Scientist: One aspartate stands out on this SET domain-containing protein, with three arginines of an 81-residue minibinder gathered around it.

The target: MILPILSVAPSPERGRGVFTTEDIATGTIVEISPVLVLDPEERAKVEQTILFDYIFEWGDDLKSACVALGYLSVYNHSYAANCIYEMDFEHELMQIRTVKPIKAGEELFINYNADPDDTKPIWFEAS

The starting binder: SVEEEKKKFEEKVRAAAKELGASEEDYKNMKEIAEKFFEKNKDSDDLAKVKHKAFNLLFAMRRILRYGGKIKIEDFKSFVQ

Co-folded model of the target and the binder:
């Protein structure tokens, strides 16, 4: 699921980014998309390609990686991010949730530190 | 140890800076960010989490350099504060 108000557009000095055409309230899930899980051996191969800059670490021990589908790998970093990413290891999904109000025309950012003013990603059964 | 991960990370930063053509100023800033990140995490009891955050830090730096951006220390406050 990707909200139809989201779009991919040029982002200054960041290549592409995800933007919204409408205001979005805090706590809104804007995307839920599948991932392709790569075991450590496949991860090592992918890390020698352009995909190295488009994977996330994955799993309880973070030795696996995933190639994220949808817009998941397009969101850019901000230390003052307005979104977080959340991982569902059991169903092999990632989702994007807003953590601040977002106005129409603004870019959606995640904190690549997995912690944009929120201390934890989602685990299987909420710990 | 976190100190061993810091040394490994410094090598990765040097390699990324060379691969992606970082300017002297960008490379200096990357090194300063890395130093601050590992200072913040020096006493962590969760090495796996520190390694994951370091991976994400390098990922952020590489994405900026890949698209012609500048490495600015203020953009990395979430990693170093």
């Amino acid at each position: 699921m990707i909200l139809p108000i989201l779009s991919v557009a040029p982002s200054p000095e960041r290549g592409r980014g995800v933007f919204t055409t409408e205001d979005i309230a805090t706590g809104t899930i804007v995307e839920i998309s599948p991932v392709l899980v790569l075991d450590p051996e496949e991860r090592a191969k992918v890390e020698q390609t352009i995909l190295f800059d488009y994977i996330f670490e994955w799993g309880d021990d973070l030795k696996s990686a995933c190639v994220a589908l949808g817009y998941l790998s397009v969101y850019n970093h901000s230390y003052a991010a307005n979104c977080i990413y959340e991982m569902d290891f059991e169903h092999e999904l990632m989702q994007i949730r807003t953590v601040k109000p977002i106005k129409a025309g603004e870019e959606l950012f995640i904190n690549y530190n997995a912690d944009p003013d929120d201390t934890k990603p989602i685990w299987f059964e909420a710990s | 140890s976190v100190e061993e991960e810091k040394k490994k990370f410094e090598e990765k930063v040097r390699a990324a800076a060379k691969e992606l053509g970082a300017s002297e100023e960008d490379y200096k800033n990357m090194k300063e960010i890395a130093e601050k990140f590992f200072e913040k995490n020096k006493d962590s009891d969760d090495l796996a989490k520190v390694k994951h955050k370091a991976f994400n830090l390098l990922f952020a730096m590489r994405r900026i350099l890949r698209y012609g951006g500048k490495i600015k220390i203020e953009d990395f406050k979430s990693f170093v504060q």

Colleague: That is the target's Asp53. The binder meets the site with its third and fourth helices. Every structure and outcome here is predicted by computation, not measured.

Scientist: Take K53Y, A60L and R62E, in helix 3. Lys53 touches the target's Asn113 and Ala60 its Tyr112, while Arg62 lies against its Phe52 and forms a salt bridge with Asp53. Should affinity rise or fall?

Colleague: It is expected to fall sharply, and no reliable pose emerges. Glutamate beside the target's Asp53 would turn attraction into repulsion, though all three replacements could contribute.

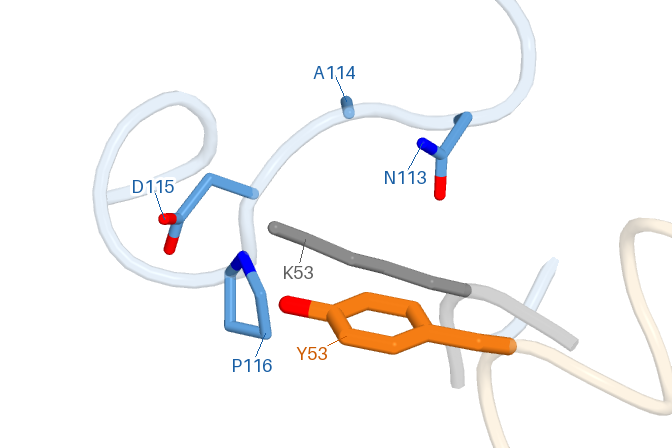
K53Y near the target's Asn113, Asp115 and Pro116, with the old side chain gray, the new one orange and target residues blue. Only one of the repeated predictions is pictured each time, with dashes for its possible hydrogen bonds; the discussion ignores those that don't recur across predictions.

Scientist: Consider F55W, Y67F and F79L. Phe55 rests on the target's Phe52, Ile55 and Glu57. Tyr67 touches its Arg14 and Gly15 and hydrogen-bonds to its Tyr54. Phe79 meets its His77, Tyr112 and Asn113. Tighter or looser?

Colleague: Looser, by prediction, with the placement uncertain. Tryptophan adds bulk, phenylalanine lacks the hydroxyl, and leucine gives up a flat ring. Any of these might spoil the fit.

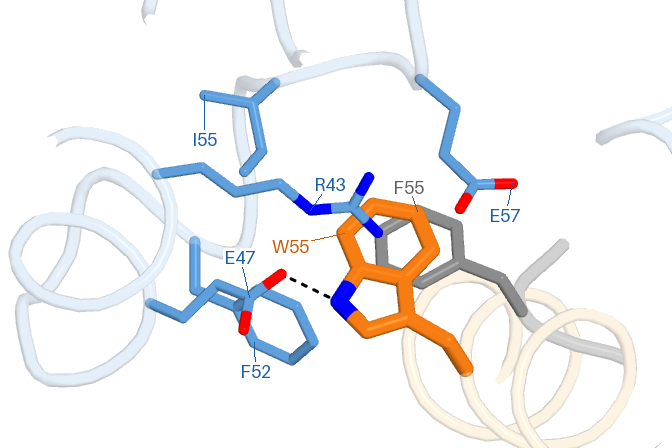
F55W with the target's Phe52, Ile55 and Glu57.

Scientist: How do K53M, R62P and R63H affect complex formation? Lys53 and Arg62 have the partners I described, and Arg63 hydrogen-bonds to the backbone of the target's Asp53 and Ser73.

Colleague: It is predicted to be strongly disfavoured, and the binder finds no convincing position. Two arginines leave the acidic site at once, and proline tends to break a helix, so there are several possible causes.

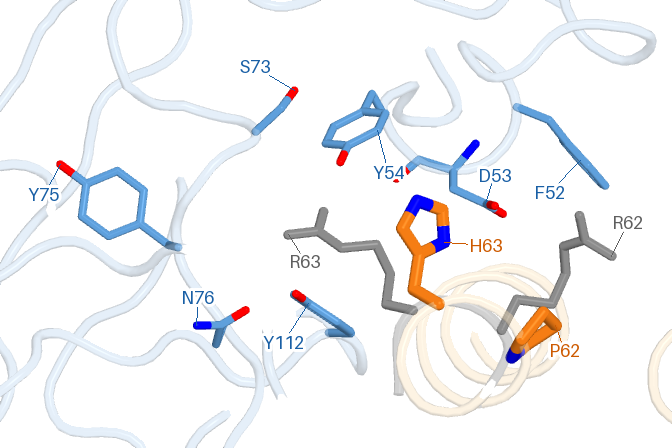
R63H and R62P, overlaid on the earlier pose, near the target's Phe52, Asp53 and Ser73.

Scientist: With R62Q alone, replacing that arginine next to the target's Phe52 and Asp53, how does the variant compare with the baseline?

Colleague: It is predicted to bind worse, without a dependable pose. Glutamine is polar and suits a helix, but it is shorter and uncharged. The salt bridge probably matters, which also fits the glutamate and proline variants.

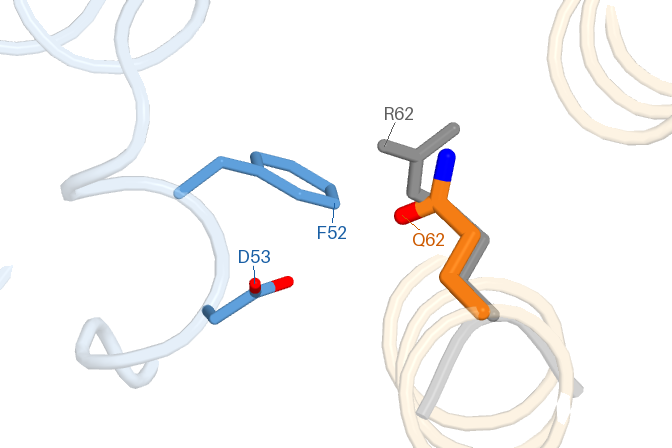
R62Q beside the target's Phe52 and Asp53.

Scientist: In helix 4, Asp75 forms a salt bridge with the target's Arg14, and its backbone hydrogen-bonds to the target's His77. What does D75H do to affinity?

Colleague: It raises predicted affinity, and this variant becomes the baseline. His75 lies against the target's Glu13 and Arg14 and hydrogen-bonds to the latter. The binder's Leu58 also reaches the target's Phe52, and Phe59 its Phe56, although Arg63 loses a backbone hydrogen bond. The gain may come from the ring's packing or from that wider resettling.

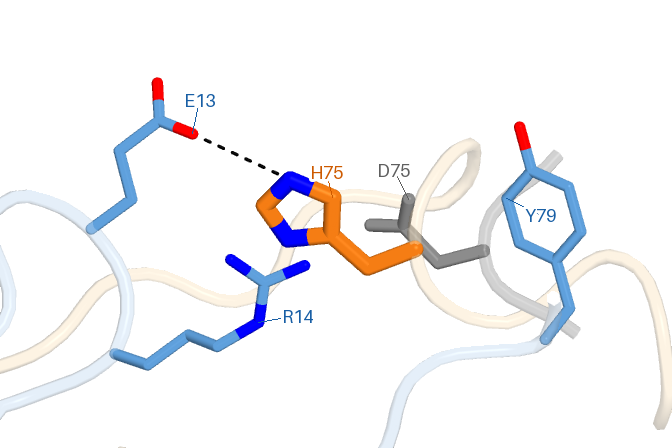
D75H with the target's Glu13, Arg14 and Tyr79.

Scientist: The binder's His52 hydrogen-bonds to the target's Glu57 and touches its Leu62 and Pro116. Which way does H52R shift affinity?

Colleague: Downward, the prediction says, and the pose becomes unclear. Arginine could in principle pair with glutamate, but this spot seems to suit a compact ring that packs and hydrogen-bonds at once.

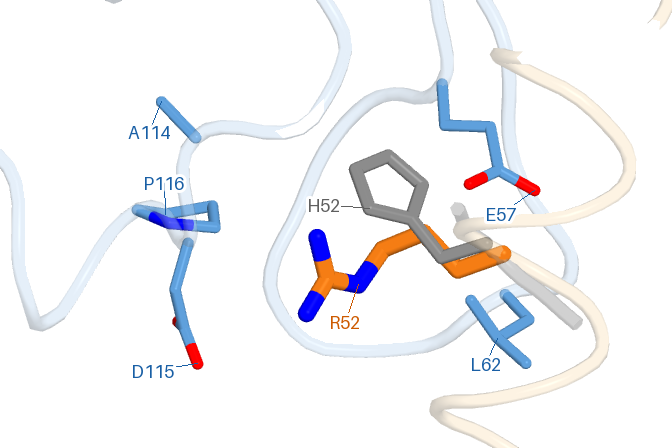
H52R among the target's Glu57, Leu62 and Pro116.

Scientist: Take H52D at that same position, with G69A and K70L in the binder's loop. Gly69 grazes the target's Glu13, Arg14 and Gly15, and Lys70 shares a backbone hydrogen bond with Glu13. Does this enhance or reduce affinity?

Colleague: A large reduction is expected, with no trustworthy pose. Aspartate loses the ring and faces the target's acidic Glu57. Replacing glycine might also strain the loop, but these effects can't be separated.

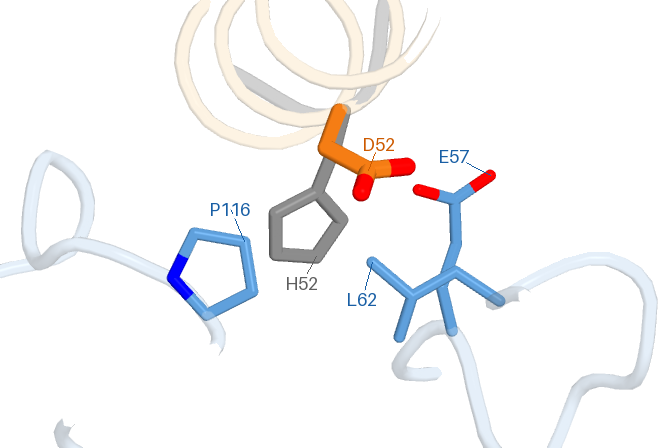
H52D, overlaid on the earlier pose, with the target's Glu57, Leu62 and Pro116.

Scientist: What about I64S, H75K and F76T? Ile64 touches the target's Arg14, His75 its Glu13 and Arg14, and Phe76 its His77. Tighter or looser?

Colleague: Predicted to be looser, and the binder has no settled placement. Two hydrophobic side chains become small and polar, and lysine brings positive charge toward the target's Arg14. Lost packing and repulsion are both plausible.

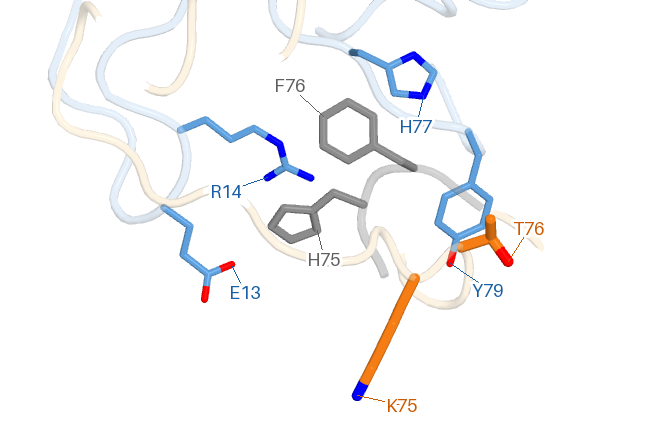
H75K and F76T, overlaid on the earlier pose, near the target's Glu13, Arg14 and His77.

Scientist: The binder's Asn56 rests on the target's Tyr112 and hydrogen-bonds to its backbone. What does N56D mean for complex formation?

Colleague: It is predicted to be disfavoured. Asp56 sits close to the like charge of the target's Glu57, and the binder's His52, Arg63 and Phe76 each lose some packing. The shape hardly changes, so the likely causes are repulsion and the loss of the amide's hydrogen-bond donor.

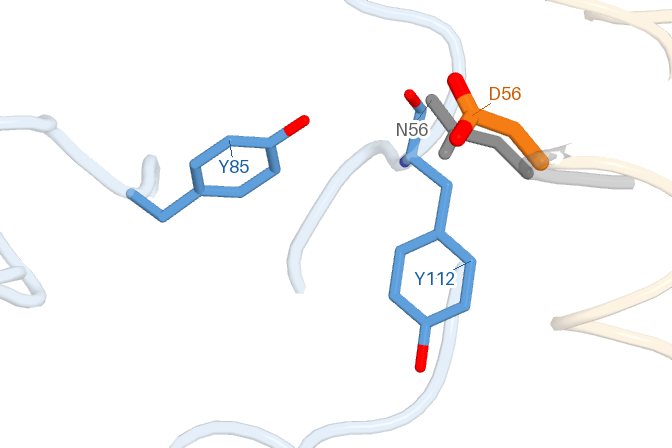
N56D with the target's Tyr85 and Tyr112.

Scientist: Consider K49R, F59H and R62E. Lys49 forms a salt bridge with the target's Asp115, Phe59 touches its Asp53, Phe56 and Tyr112, and Arg62 still pairs with Asp53. How does this compare with the baseline?

Colleague: It is predicted to bind far worse, with no credible pose. The charge reversal at 62 is a suspect again, since even glutamine there is unfavourable. That tells us little about the other two replacements.

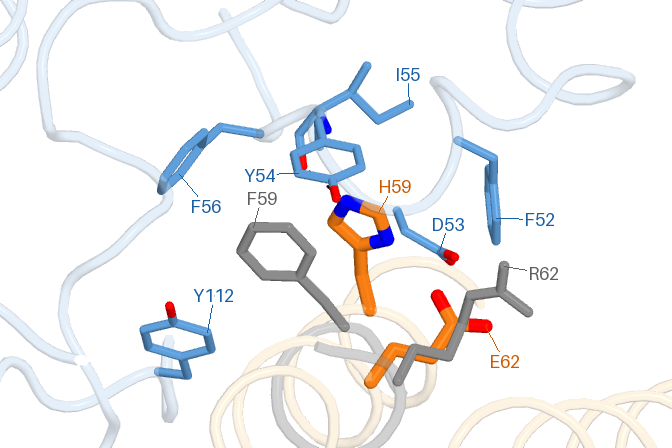
F59H and R62E near the target's Phe52, Asp53, Phe56 and Tyr112.

Scientist: The binder's Tyr67 now touches the target's Gly15 and Arg16 and hydrogen-bonds to its Arg16 and Tyr54. What does Y67W do to affinity?

Colleague: Nothing meaningful in the prediction, so the baseline stays. Trp67 keeps the packing but neither hydrogen bond, and the binder's His75 loses its bond to the target's Arg14. Perhaps the larger ring compensates, or those bonds contribute little.

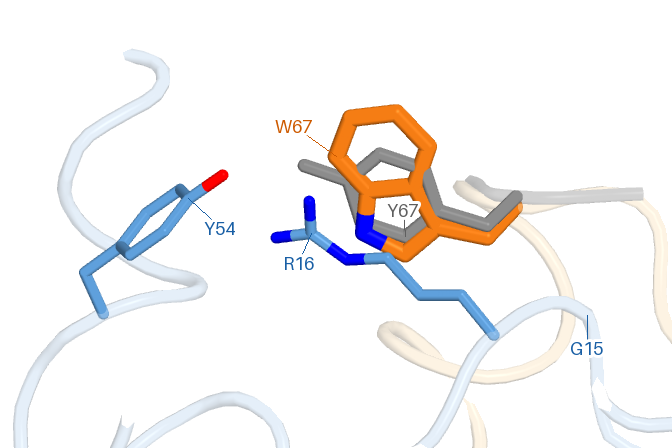
Y67W with the target's Gly15, Arg16 and Tyr54.

Scientist: The binder's Lys77 leans on the target's Tyr79. In which direction does K77Q move affinity?

Colleague: In neither; predicted affinity is about the same, and the lysine is kept. Gln77 leans on the same ring, which suggests that the contact depends on the side chain's carbon stem more than its charge.

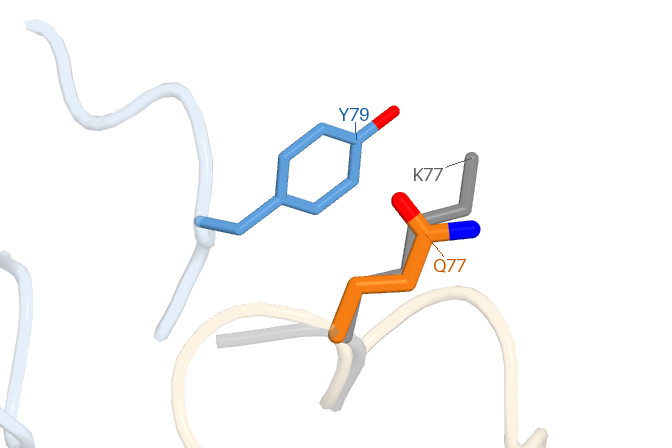
K77Q beside the target's Tyr79.

Scientist: Take F59K alone, replacing the ring that touches the target's Asp53, Phe56 and Tyr112. Enhancing or reducing?

Colleague: Expected to be enhancing, and it becomes the baseline. Lys59 runs along the target's Asp53, Tyr54 and Tyr112 and hydrogen-bonds to the backbone of its Ile55. The binder's Ala60 gains contact with the target's His77, and Arg63 a hydrogen bond to its Asn76, while a few other contacts go. Lysine probably keeps the nonpolar packing through its stem while offering an amine to a backbone oxygen in acidic surroundings.

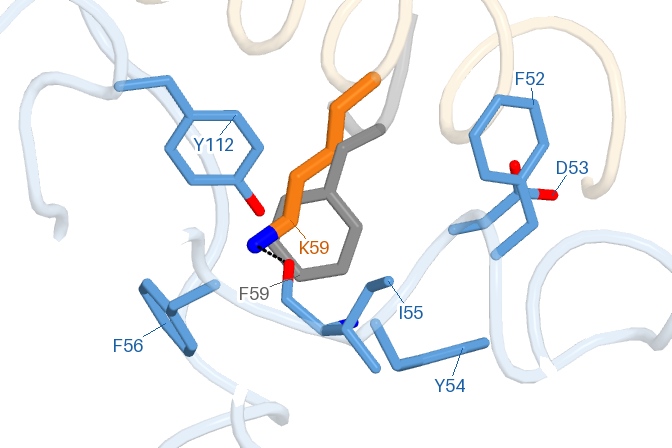
F59K among the target's Asp53, Tyr54, Ile55 and Tyr112.

Scientist: Consider A48L, A54S and H75D. Neither alanine has a lasting target contact, and His75 at this point has only a backbone hydrogen bond to the target's His77. Tighter or looser?

Colleague: Tighter, as modelled, and all three are carried forward. Leu48 reaches the target's Asp61 and Leu62, Ser54 makes no regular contact, and Asp75 restores the salt bridge to its Arg14. Leucine may help by extending the interface. Histidine was preferred at 75 earlier, so either that preference depends on context or the other replacements outweigh its loss.

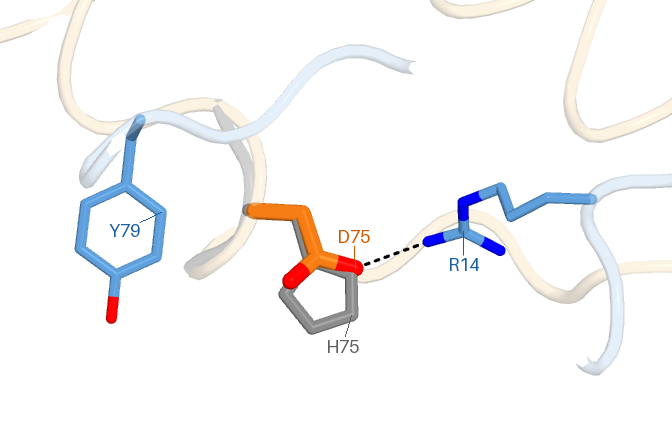
H75D with the target's Arg14 and Tyr79.

Scientist: What about G69H, K77E and F79N? Gly69 brushes the target's Glu13 and Arg14, Lys77 touches its Tyr79, and Phe79 its His77, Tyr112 and Asn113. How does complex formation fare?

Colleague: It is predicted to be heavily disfavoured, despite new hydrogen bonds from His69 to the backbone of the target's Glu13 and Arg14, and from Asn79 to its Tyr79 and Asn113. Glu77 loses steady contact, the binder's Ile64 leaves the target's Arg14, and Asp75 loses its salt bridge and backbone bond. The added bonds apparently can't make up for lost ring packing and a shifted helix 4, though no single replacement can be blamed.

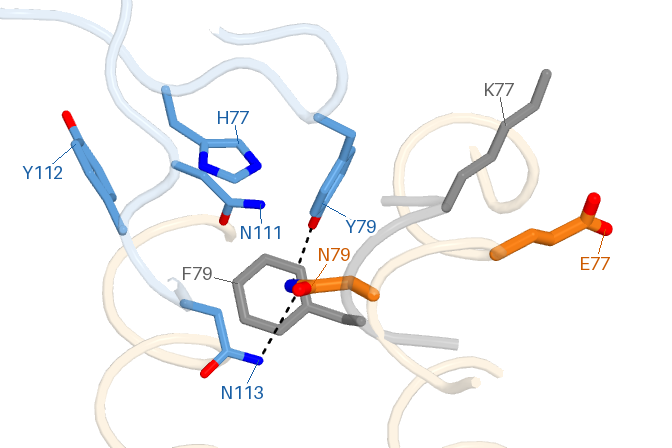
F79N and K77E near the target's His77, Tyr79, Tyr112 and Asn113.

Scientist: The binder's Arg63 now lies against the target's Asp53, Tyr54 and Tyr112, hydrogen-bonding to Tyr112 and to the backbone of its Ser73 and Val74. How does R63S compare with the baseline?

Colleague: It is predicted to bind much worse. Ser63 only skims the target's Asn76, and the binder's Arg66 slips off its Ile50. Serine is presumably too short to fill the space or reach those backbone groups, and histidine may have shared that problem.

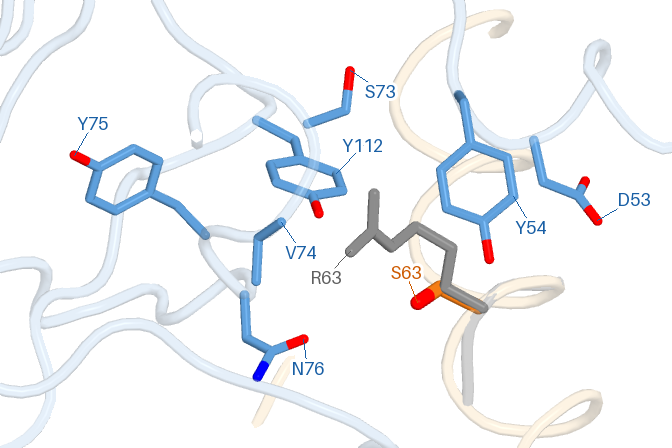
R63S with the target's Asp53, Tyr54, Ser73, Val74, Asn76 and Tyr112.

Scientist: Which design comes out best overall?

Colleague: The one carrying A48L, A54S and F59K, with position 75 back to aspartate. It has a confidently modelled interface and is predicted to bind far better than the start.

Its sequence: SVEEEKKKFEEKVRAAAKELGASEEDYKNMKEIAEKFFEKNKDSDDLLKVKHKSFNLLKAMRRILRYGGKIKIEDFKSFVQ

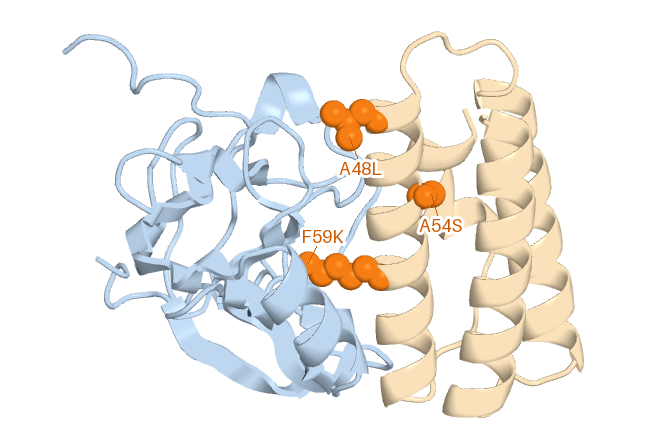
The final complex, with the target pale blue, the binder pale orange and side chains that differ from the start as orange spheres.

Scientist: So what does this target want from a binder?

Colleague: The predictions favour long, positive side chains around the target's Asp53: Arg62 for the salt bridge, and Lys59 and Arg63 to pack against its tyrosines and bond to its backbone. Arg66 also pairs with Asp53, though it is never varied. Near the target's Glu57, they favour the compact His52 and neutral Asn56.

The binder's Phe55 and Phe79 supply ring packing and Leu48 extends the edge, but the evidence for these comes from combined replacements. There is more freedom at 67, with tyrosine or tryptophan, at 77, with lysine or glutamine, and at 75, with aspartate or histidine depending on context.

The predictions argue against acidic side chains facing the target's Asp53 or Glu57, against shortening the binder's Arg62 or Arg63, and against assuming that extra hydrogen bonds will repay lost packing.